# An antibody Fv against a Liquorilactobacillus HMA domain-containing protein

Target, an HMA domain-containing protein from Liquorilactobacillus: MEQEKVVISGMKCSGCVDKVQNSFQKLAGVSDVKVSLADKQAVFNGHASLAELNTALAGTHYHAEKIID

Starting Fv, with heavy (H:) and light (L:) chains each numbered sequentially: VH: QVQLVQSGAEVKKPGSSVKVSCKASGGSSRRYYISWVRQAPGQGLEWMGRIDPNKGTTNYAQKFQGRVTITADKSTSTAYMELSSLRSEDTAVYYCARSEYLDDIYSFAFQYWGQGTLVTVSS VL: DIQMTQSPSSVSASVGDRVTITCRASQGIFDRLAWYQQTPGKAPKLLIYAASTLLSGVPSRFSGSGSGTDFTLTISSLQPEDFATYYCQQLLLKPGTFGPGTKVDIK

Here is the predicted structure of the unmutated complex.
């Protein structure tokens, strides 16, 4: 099973978690998205480039900064 | 060499439900989805939904939300698609397809397809 | 949802002809596009993924190009077995939307 972690900027409140999760879950190559406000990160199964992640966040103030691990 | 074998053709009355099976054999241990795609007579391909058989996570097309249920049984390597409240316009060939990442970590496609199951809805 | 269109809807061609089919997405999809061939009575068969990568075992007369919104499938010299319907599919967002298809008929 392949997981990716991504650092997210712009998350200030608990409502941000749901919005980021819903945005990333639109991506066909992504599943099982979990977002942590405390860690400022999302974890998901599958693969997406940083450009694709930010396309999914278009129209929000959230930004995918870096894919880690 | 992955093979997907589907259950046989069915004739259903309007208002009833149908459950089509898709048994997988062979293949890799890589992560994959089983998707369901239908094709009405003389028409194109329409994606209905998918399941991750290991996690049980499903995603459905909005058009079918509330009418379609996709499940999987890991012990038999079989996925199922159940469509309820059937109407005549649900007459179609229903395919299962296995989608997985190919040689590129960002490349994703429906490489393996079942033979199709004709479901006819008529009074 | 991302809408997919294809052009032409059908084409009549002879063996040996060069055939070009186009596919357009309603928004940018990078290279997240696949091409499928379907002969009557059979399931679709994957030809090309990632817009331009030929699946192993697919004849080299098939090629794909494009990125963003505009994509093409080209058959450099049509063979008798290539008379079929061809579908594109976007694979950036759920649902992975298919184009309406292009039928390639014998002239």
């Amino acid at each position: 099973m392949e997981q990716e972690k991504v650092v997210i900027s712009g998350m200030k409140c608990s409502g941000c978690v749901d919005k980021v999760q819903n945005s990333f879950q639109k991506l066909a190559g992504v599943s099982d998205v979990k977002v942590s406000l405390a860690d400022k990160q999302a974890v998901f199964n599958g693969h997406a480039s940083l450009a694709e992640l930010n396309t999914a966040l278009a129209g929000t103030h959230y930004h995918a900064e870096k894919i880690i691990d | 060499q992955v093979q997907l074998v589907q259950s046989g053709a069915e004739v259903k009355k309007p208002g009833s439900s149908v459950k089509v099976s898709c048994k997988a054999s062979g293949g890799s241990s890589r992560r994959y989805y089983i998707s369901w795609v239908r094709q009405a007579p003389g028409q194109g391909l329409e994606w209905m939904g998918r399941i991750d058989p290991n996690k049980g996570t499903t995603n459905y097309a909005q058009k079918f939300q509330g009418r379609v249920t996709i499940t999987a049984d890991k012990s038999t390597s079989t996925a199922y698609m159940e469509l309820s409240s059937l109407r005549s316009e649900d007459t179609a060939v229903y395919y299962c397809a296995r989608s997985e990442y190919l040689d590129d970590i960002y490349s994703f496609a429906f490489q393996y397809w079942g033979q199709g199951t004709l479901v006819t809805v008529s009074s | 949802d991302i809408q997919m269109t294809q052009s032409p809807s059908s084409v009549s061609a002879s063996v040996g002809d060069r055939v070009t089919i186009t596919c357009r997405a309603s928004q940018g999809i990078f290279d997240r596009l696949a091409w499928y061939q379907q002969t009557p009575g059979k399931a679709p068969k994957l030809l090309i993924y990632a817009a331009s990568t030929l699946l192993s075992g697919v004849p080299s007369r098939f090629s794909g190009s494009g990125s963003g919104t505009d994509f093409t499938l080209t058959i450099s010299s049509l063979q008798p077995e290539d008379f079929a319907t061809y579908y594109c599919q976007q694979l950036l967002l759920k649902p992975g939307t298919f184009g309406p298809g292009t039928k390639v008929d014998i002239k």

All structures and binding effects here came from computation rather than measurement.

## Around the target's E2, D32 and E52

The first step was H:L102->D, at a CDR-H3 leucine with no steady target contact. The swap pushed predicted binding downward and was dropped. The aspartate grazed the target's E2, while H:R50 and H:Y101 lost hydrogen bonds to the backbone of V30 and G29. Bringing two acids together may have unsettled the loop.

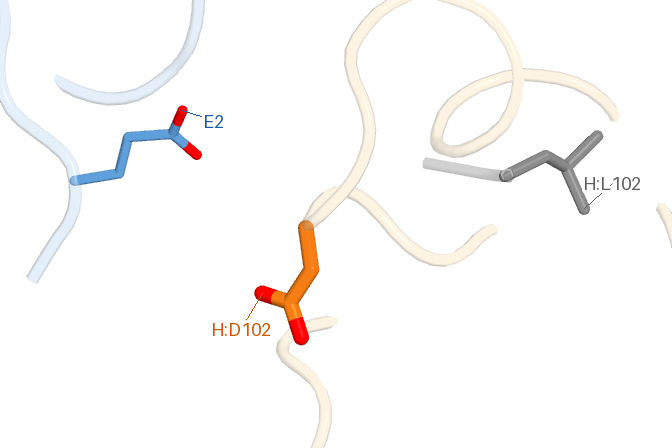
H:L102->D near the target's E2, with the old binder laid onto the new pose, the old side chain gray, the new one orange and target residues blue. Only one of the repeated predictions is pictured each time, with dashes for its possible hydrogen bonds; only those that persist from model to model count as bonds in the text.

L:R32->Y replaced a CDR-L1 arginine that formed a salt bridge with E52, on a target helix. The computed consequence was weaker binding, and the arginine stayed. The variant could not be placed with confidence, so the missing charge pair was only a plausible explanation.

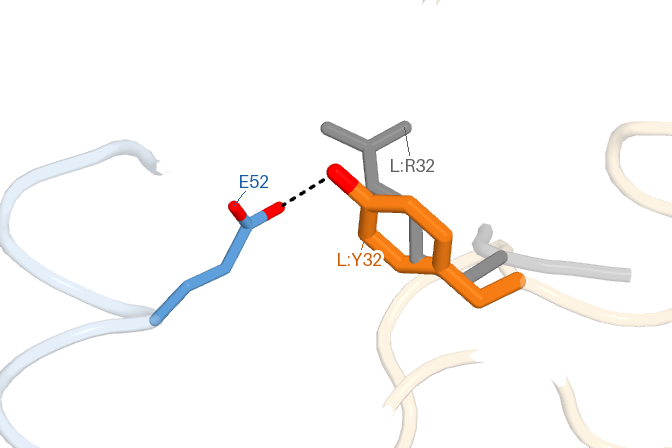
L:R32->Y with the target's E52.

H:D52->T changed a CDR-H2 aspartate lying close to the target's D32. Predicted affinity improved greatly, making this the best design so far. The threonine only brushed S31, so the benefit probably came from relieving repulsion between like charges. Elsewhere, H:R31 gained a salt bridge with E2, and the backbones of H:Y101 and H:D103 hydrogen-bonded to H47, although H:Y33 and H:Y101 gave up other contacts.

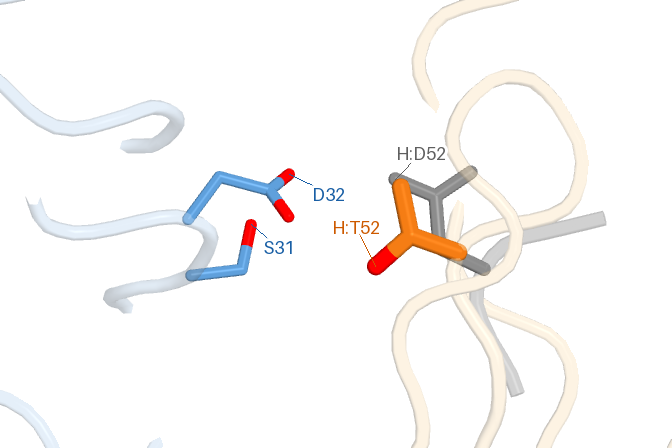
H:D52->T with the target's S31 and D32.

In H:Y33->Q/H:K55->T, the CDR-H1 tyrosine had lightly touched the A28–S31 loop, and the CDR-H2 lysine D32 and N45. The consequence for modelled complex formation was a loss, and neither swap was kept. The glutamine just reached S31, the threonine just reached D32, and the new CDR-H3 bonds to H47 disappeared. Losing either the ring or a positive charge near D32 could have been responsible.

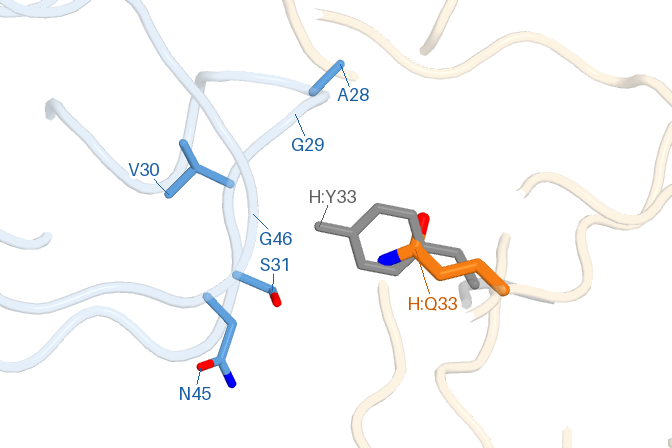
H:Y33->Q with the target's A28–S31, N45 and G46.

## CDR-L3 and the heavy-chain loops

L:L93->E/L:K94->R altered CDR-L3. The leucine had rested on K26 and L27. The lysine had lain against L27 and A28, bonding to the backbone of Q25, L27 and V30 and pairing its own main chain with that of K26. This binder was predicted to stick far worse than the best design so far and was discarded. Neither new residue contacted L27, and the arginine retained only the bonds to Q25 and K26. An acid may have suited the hydrophobic L27 poorly, but the swaps were not separated.

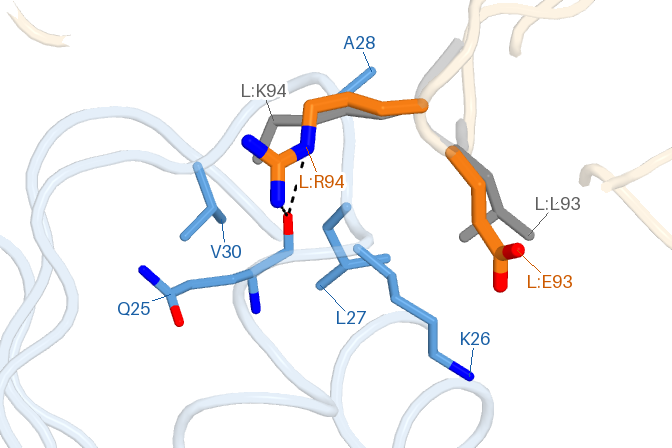
L:L93->E/L:K94->R with the target's Q25–A28 and V30.

H:R31->S/H:T57->Y replaced the CDR-H1 arginine paired with E2 and a CDR-H2 threonine hydrogen-bonded to D32. Against the best design so far, the variant lost on predicted affinity and was set aside. The tyrosine preserved the D32 bond, but the serine merely grazed M1, and CDR-H3 lost its backbone bonds to H47. Those losses or the added bulk might have contributed.

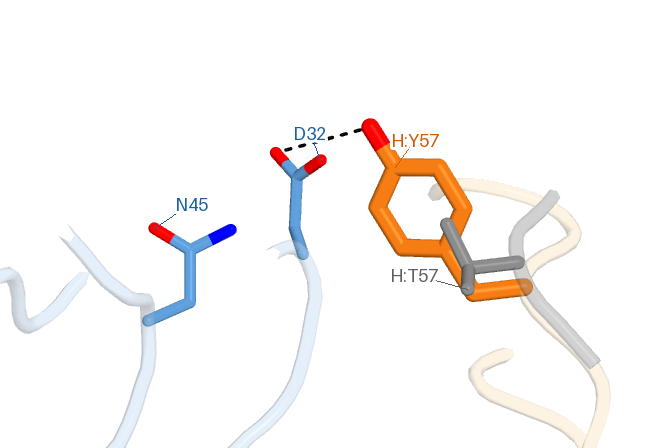
H:T57->Y with the target's D32 and N45.

H:D104->G/H:F108->K changed two CDR-H3 residues. The aspartate had leaned on H47 and bonded to it through its backbone, while the phenylalanine had covered G29 and H47. The pair pushed computed binding sharply downward and was rejected. The glycine hardly met H47, the lysine found no steady partner, and neighboring bonds to H47 vanished. Added flexibility and a charge in place of a ring could both have loosened the loop.

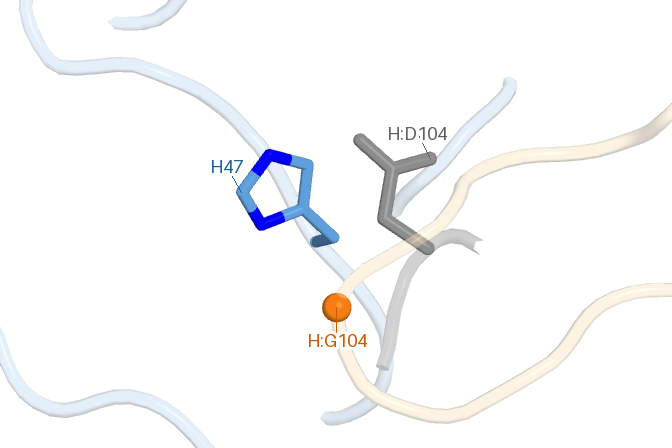
H:D104->G with the target's H47.

H:D104->Y/L:L93->I revisited that aspartate on H47 and the leucine on K26 and L27. Binding worsened in the prediction, so both originals stayed. The tyrosine still lay against H47, but the CDR-H3 backbone bonds to it were gone. The isoleucine reached K26 without L27, perhaps because it branches closer to the main chain. Either change could have carried the cost.

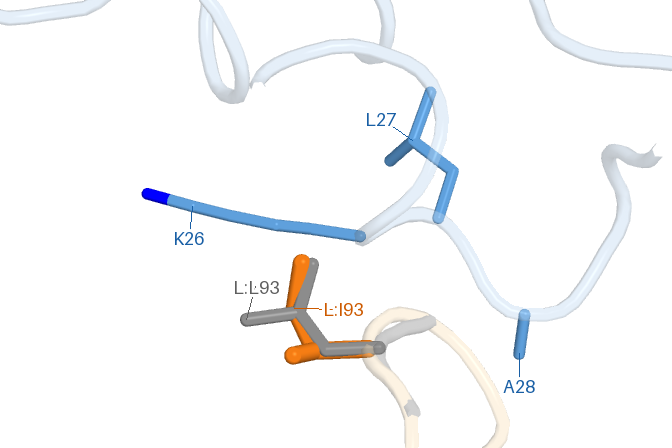
L:L93->I with the target's K26, L27 and A28.

## Along the target's Q25–S31 stretch

L:K94->L took away the lysine that bonded to the backbone of Q25, L27 and V30. Predicted affinity improved, and this became the best design so far. The leucine lost those bonds but kept the main-chain pairing with K26 and the contact with A28. Burying a charged group means stripping away its water, and the lysine's bonds may not have repaid that cost.

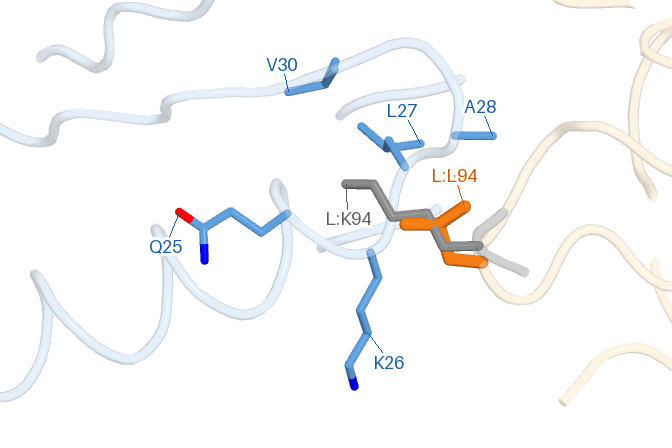
L:K94->L with the target's Q25–A28 and V30.

H:Y33->I tested, by itself, the tyrosine that skimmed A28–S31. The result for modelled complex formation was a loss, and the tyrosine remained. The isoleucine made no steady contact. H:Y101 gained a hydrogen bond to S31 but lost its backbone bond to H47. Hydrophobicity alone seemed insufficient without the reach of a ring.

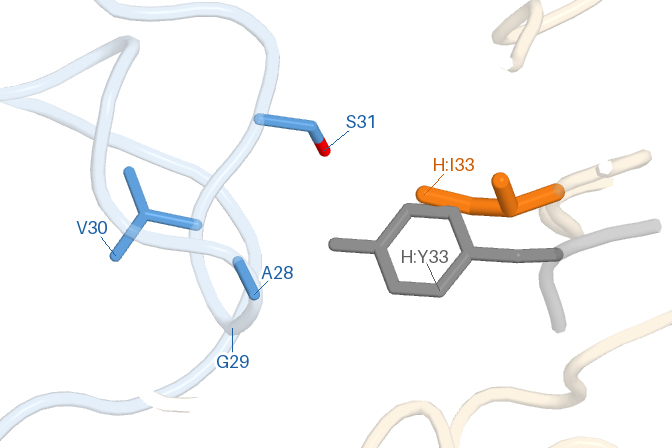
H:Y33->I with the target's A28–S31.

L:L93->Y enlarged the leucine resting on K26 and L27. The binder bearing it was expected to stick less well than the best design so far and was not kept. Yet the tyrosine held both contacts, reached A56 and hydrogen-bonded to the backbone of T55. The contacts did not explain the decline.

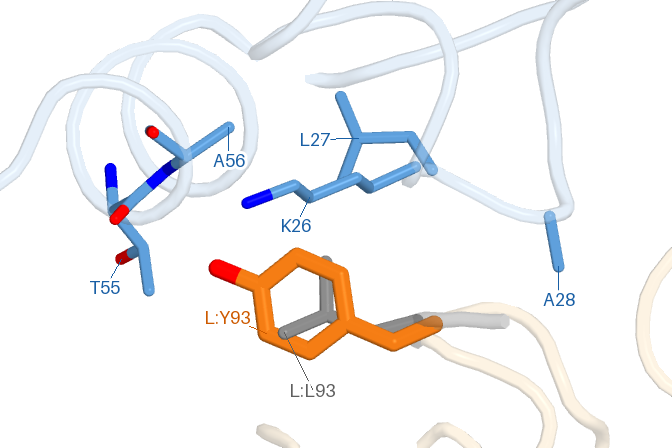
L:L93->Y with the target's K26–A28, T55 and A56.

H:R31->D/H:Y33->H replaced the arginine bridging to E2 and the tyrosine beside A28–S31. Against the best design so far, this variant lost on computed affinity and was dropped. The aspartate settled on M1, and the histidine brushed A28 and S31. H:K55 gained a salt bridge with D32 as H:T57 lost its bond there. An acid near E2 or a smaller, more polar ring may have hurt.

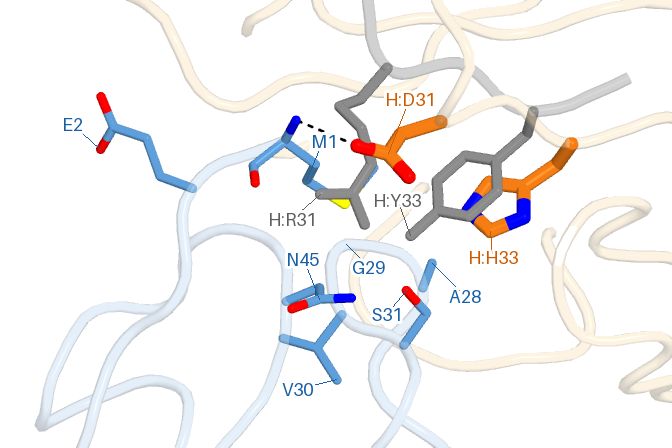
H:R31->D/H:Y33->H with the target's M1, E2, A28–S31 and N45.

## The target's E52 helix and N-terminus

H:R31->S/L:R32->Y removed the arginines paired with E2 and E52. It drove predicted binding steeply downward and was discarded. The serine lay against M1, while the tyrosine touched and hydrogen-bonded to E52. Since L:R32->Y had also fared worse alone, a neutral bond was probably a poor substitute for that salt bridge.

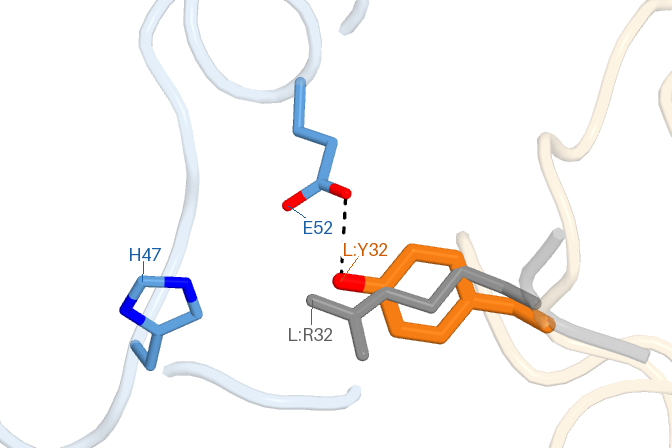
L:R32->Y with the target's H47 and E52.

H:R31->N/L:L92->F changed the arginine paired with E2 and a CDR-L3 leucine that touched E52 and bonded backbone to backbone with A28. Binding improved in the prediction, and both swaps entered the best design so far. The asparagine only grazed M1 and E2, so that salt bridge was evidently dispensable here. The phenylalanine kept the A28 bond and spread across L27, E52 and T55. Broader packing was a plausible cause, though neither swap was tried alone.

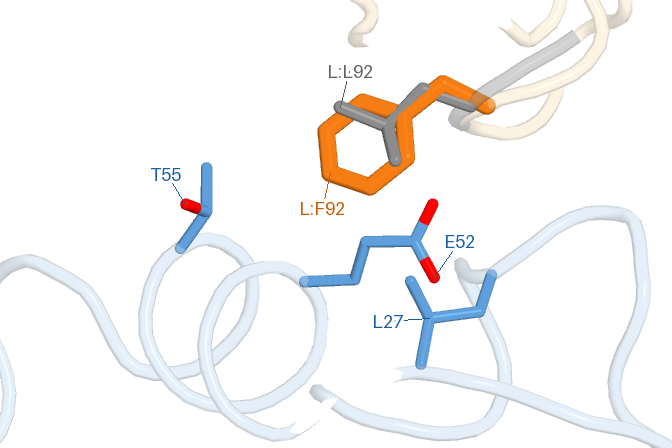
L:L92->F with the target's L27, E52 and T55.

L:R32->L/L:F92->R replaced the arginine bridging to E52 and the new phenylalanine on L27, E52 and T55. Predicted affinity diminished greatly, and the pair was rejected. The leucine touched E52 without a charge to offer, while the arginine kept only the backbone bond to A28. Moving the positive charge apparently sacrificed both the salt bridge and the packing.

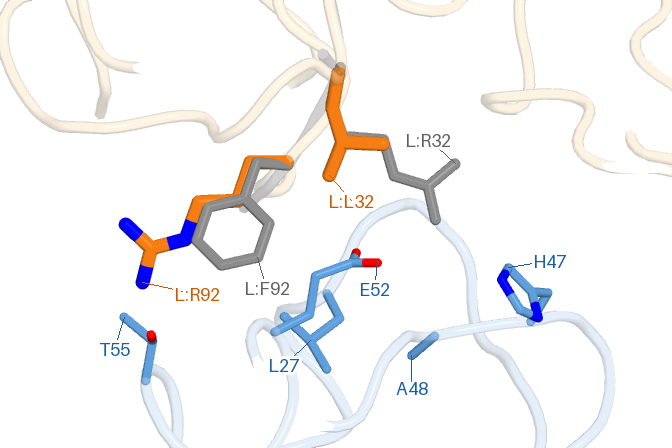
L:R32->L/L:F92->R with the target's L27, H47, A48, E52 and T55.

## The heavy chain beside S31, H47 and E2

H:Y33->F removed the hydroxyl from a tyrosine that now lay against S31 and hydrogen-bonded to it. This made little difference to modelled complex formation, and the tyrosine was retained. The phenylalanine still rested on S31. Together with the isoleucine result, this suggested that the ring mattered more than the hydrogen bond.

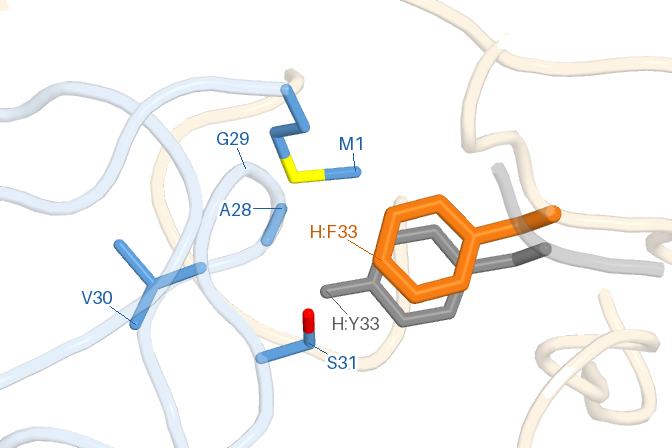
H:Y33->F with the target's M1 and A28–S31.

H:Y101->I replaced a CDR-H3 tyrosine that covered G29, G46 and H47 and bonded to the backbone of G29 and H47. This binder was predicted to stick worse than the best design so far and was set aside. The isoleucine made only glancing contact with E2 and G46. Glycines leave the main chain exposed, which probably suited a flat ring with a polar tip.

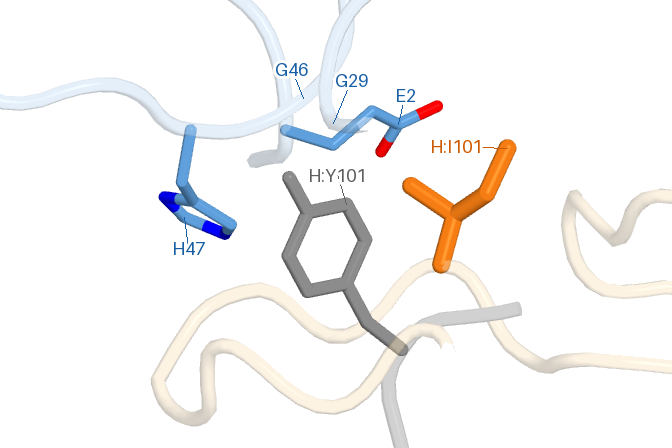
H:Y101->I with the target's E2, G29, G46 and H47.

H:L102->D was tried again, the leucine still lacking a steady target contact. Against the best design so far, it lost on predicted affinity and was dropped. The aspartate again grazed E2, while L:L91 gained contact with A28 and L:L94 lost its packing against K26. The recurring approach to E2 pointed toward charge repulsion.

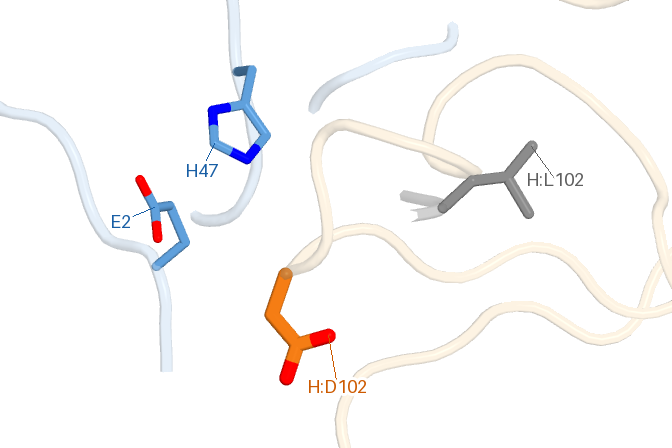
H:L102->D with the target's E2 and H47, the old binder laid onto the new pose.

## What the target wants from a binder

The best design overall carried H:R31->N/H:D52->T/L:L92->F/L:K94->L. It had a confidently modelled interface and was predicted to bind far better than the start.

Final Fv: VH: QVQLVQSGAEVKKPGSSVKVSCKASGGSSRNYYISWVRQAPGQGLEWMGRITPNKGTTNYAQKFQGRVTITADKSTSTAYMELSSLRSEDTAVYYCARSEYLDDIYSFAFQYWGQGTLVTVSS VL: DIQMTQSPSSVSASVGDRVTITCRASQGIFDRLAWYQQTPGKAPKLLIYAASTLLSGVPSRFSGSGSGTDFTLTISSLQPEDFATYYCQQLFLLPGTFGPGTKVDIK

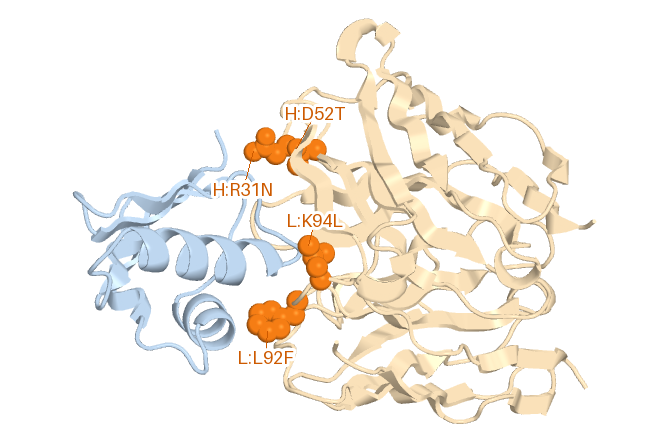
The whole final complex, with the target pale blue, the binder pale orange and side chains differing from the start as orange spheres.

On the light chain, the predictions favored hydrophobic CDR-L3 side chains along K26–A28: leucine at L:93 and L:94, and phenylalanine at L:92, the last supported only by paired swaps. They also favored arginine at L:32 opposite E52, beside the untested L:F30 on A51, E52 and T55.

On the heavy chain, they favored tyrosine at H:101 over G29, G46 and H47, tyrosine or phenylalanine at H:33 against S31, and a small neutral threonine at H:52. H:F108 on G29 and H:D104 were changed only in losing pairs, while H:R50, bonded to the backbone of A28 and V30, and H:Y106 on H47 were never varied.

The predictions disfavored acids facing D32 or E2, isoleucine in place of the tyrosines at H:33 and H:101, and giving up the salt bridge to E52. Extra hydrogen bonds were no guarantee of better predicted binding, whereas removing a like-charge clash gave the largest computed gain.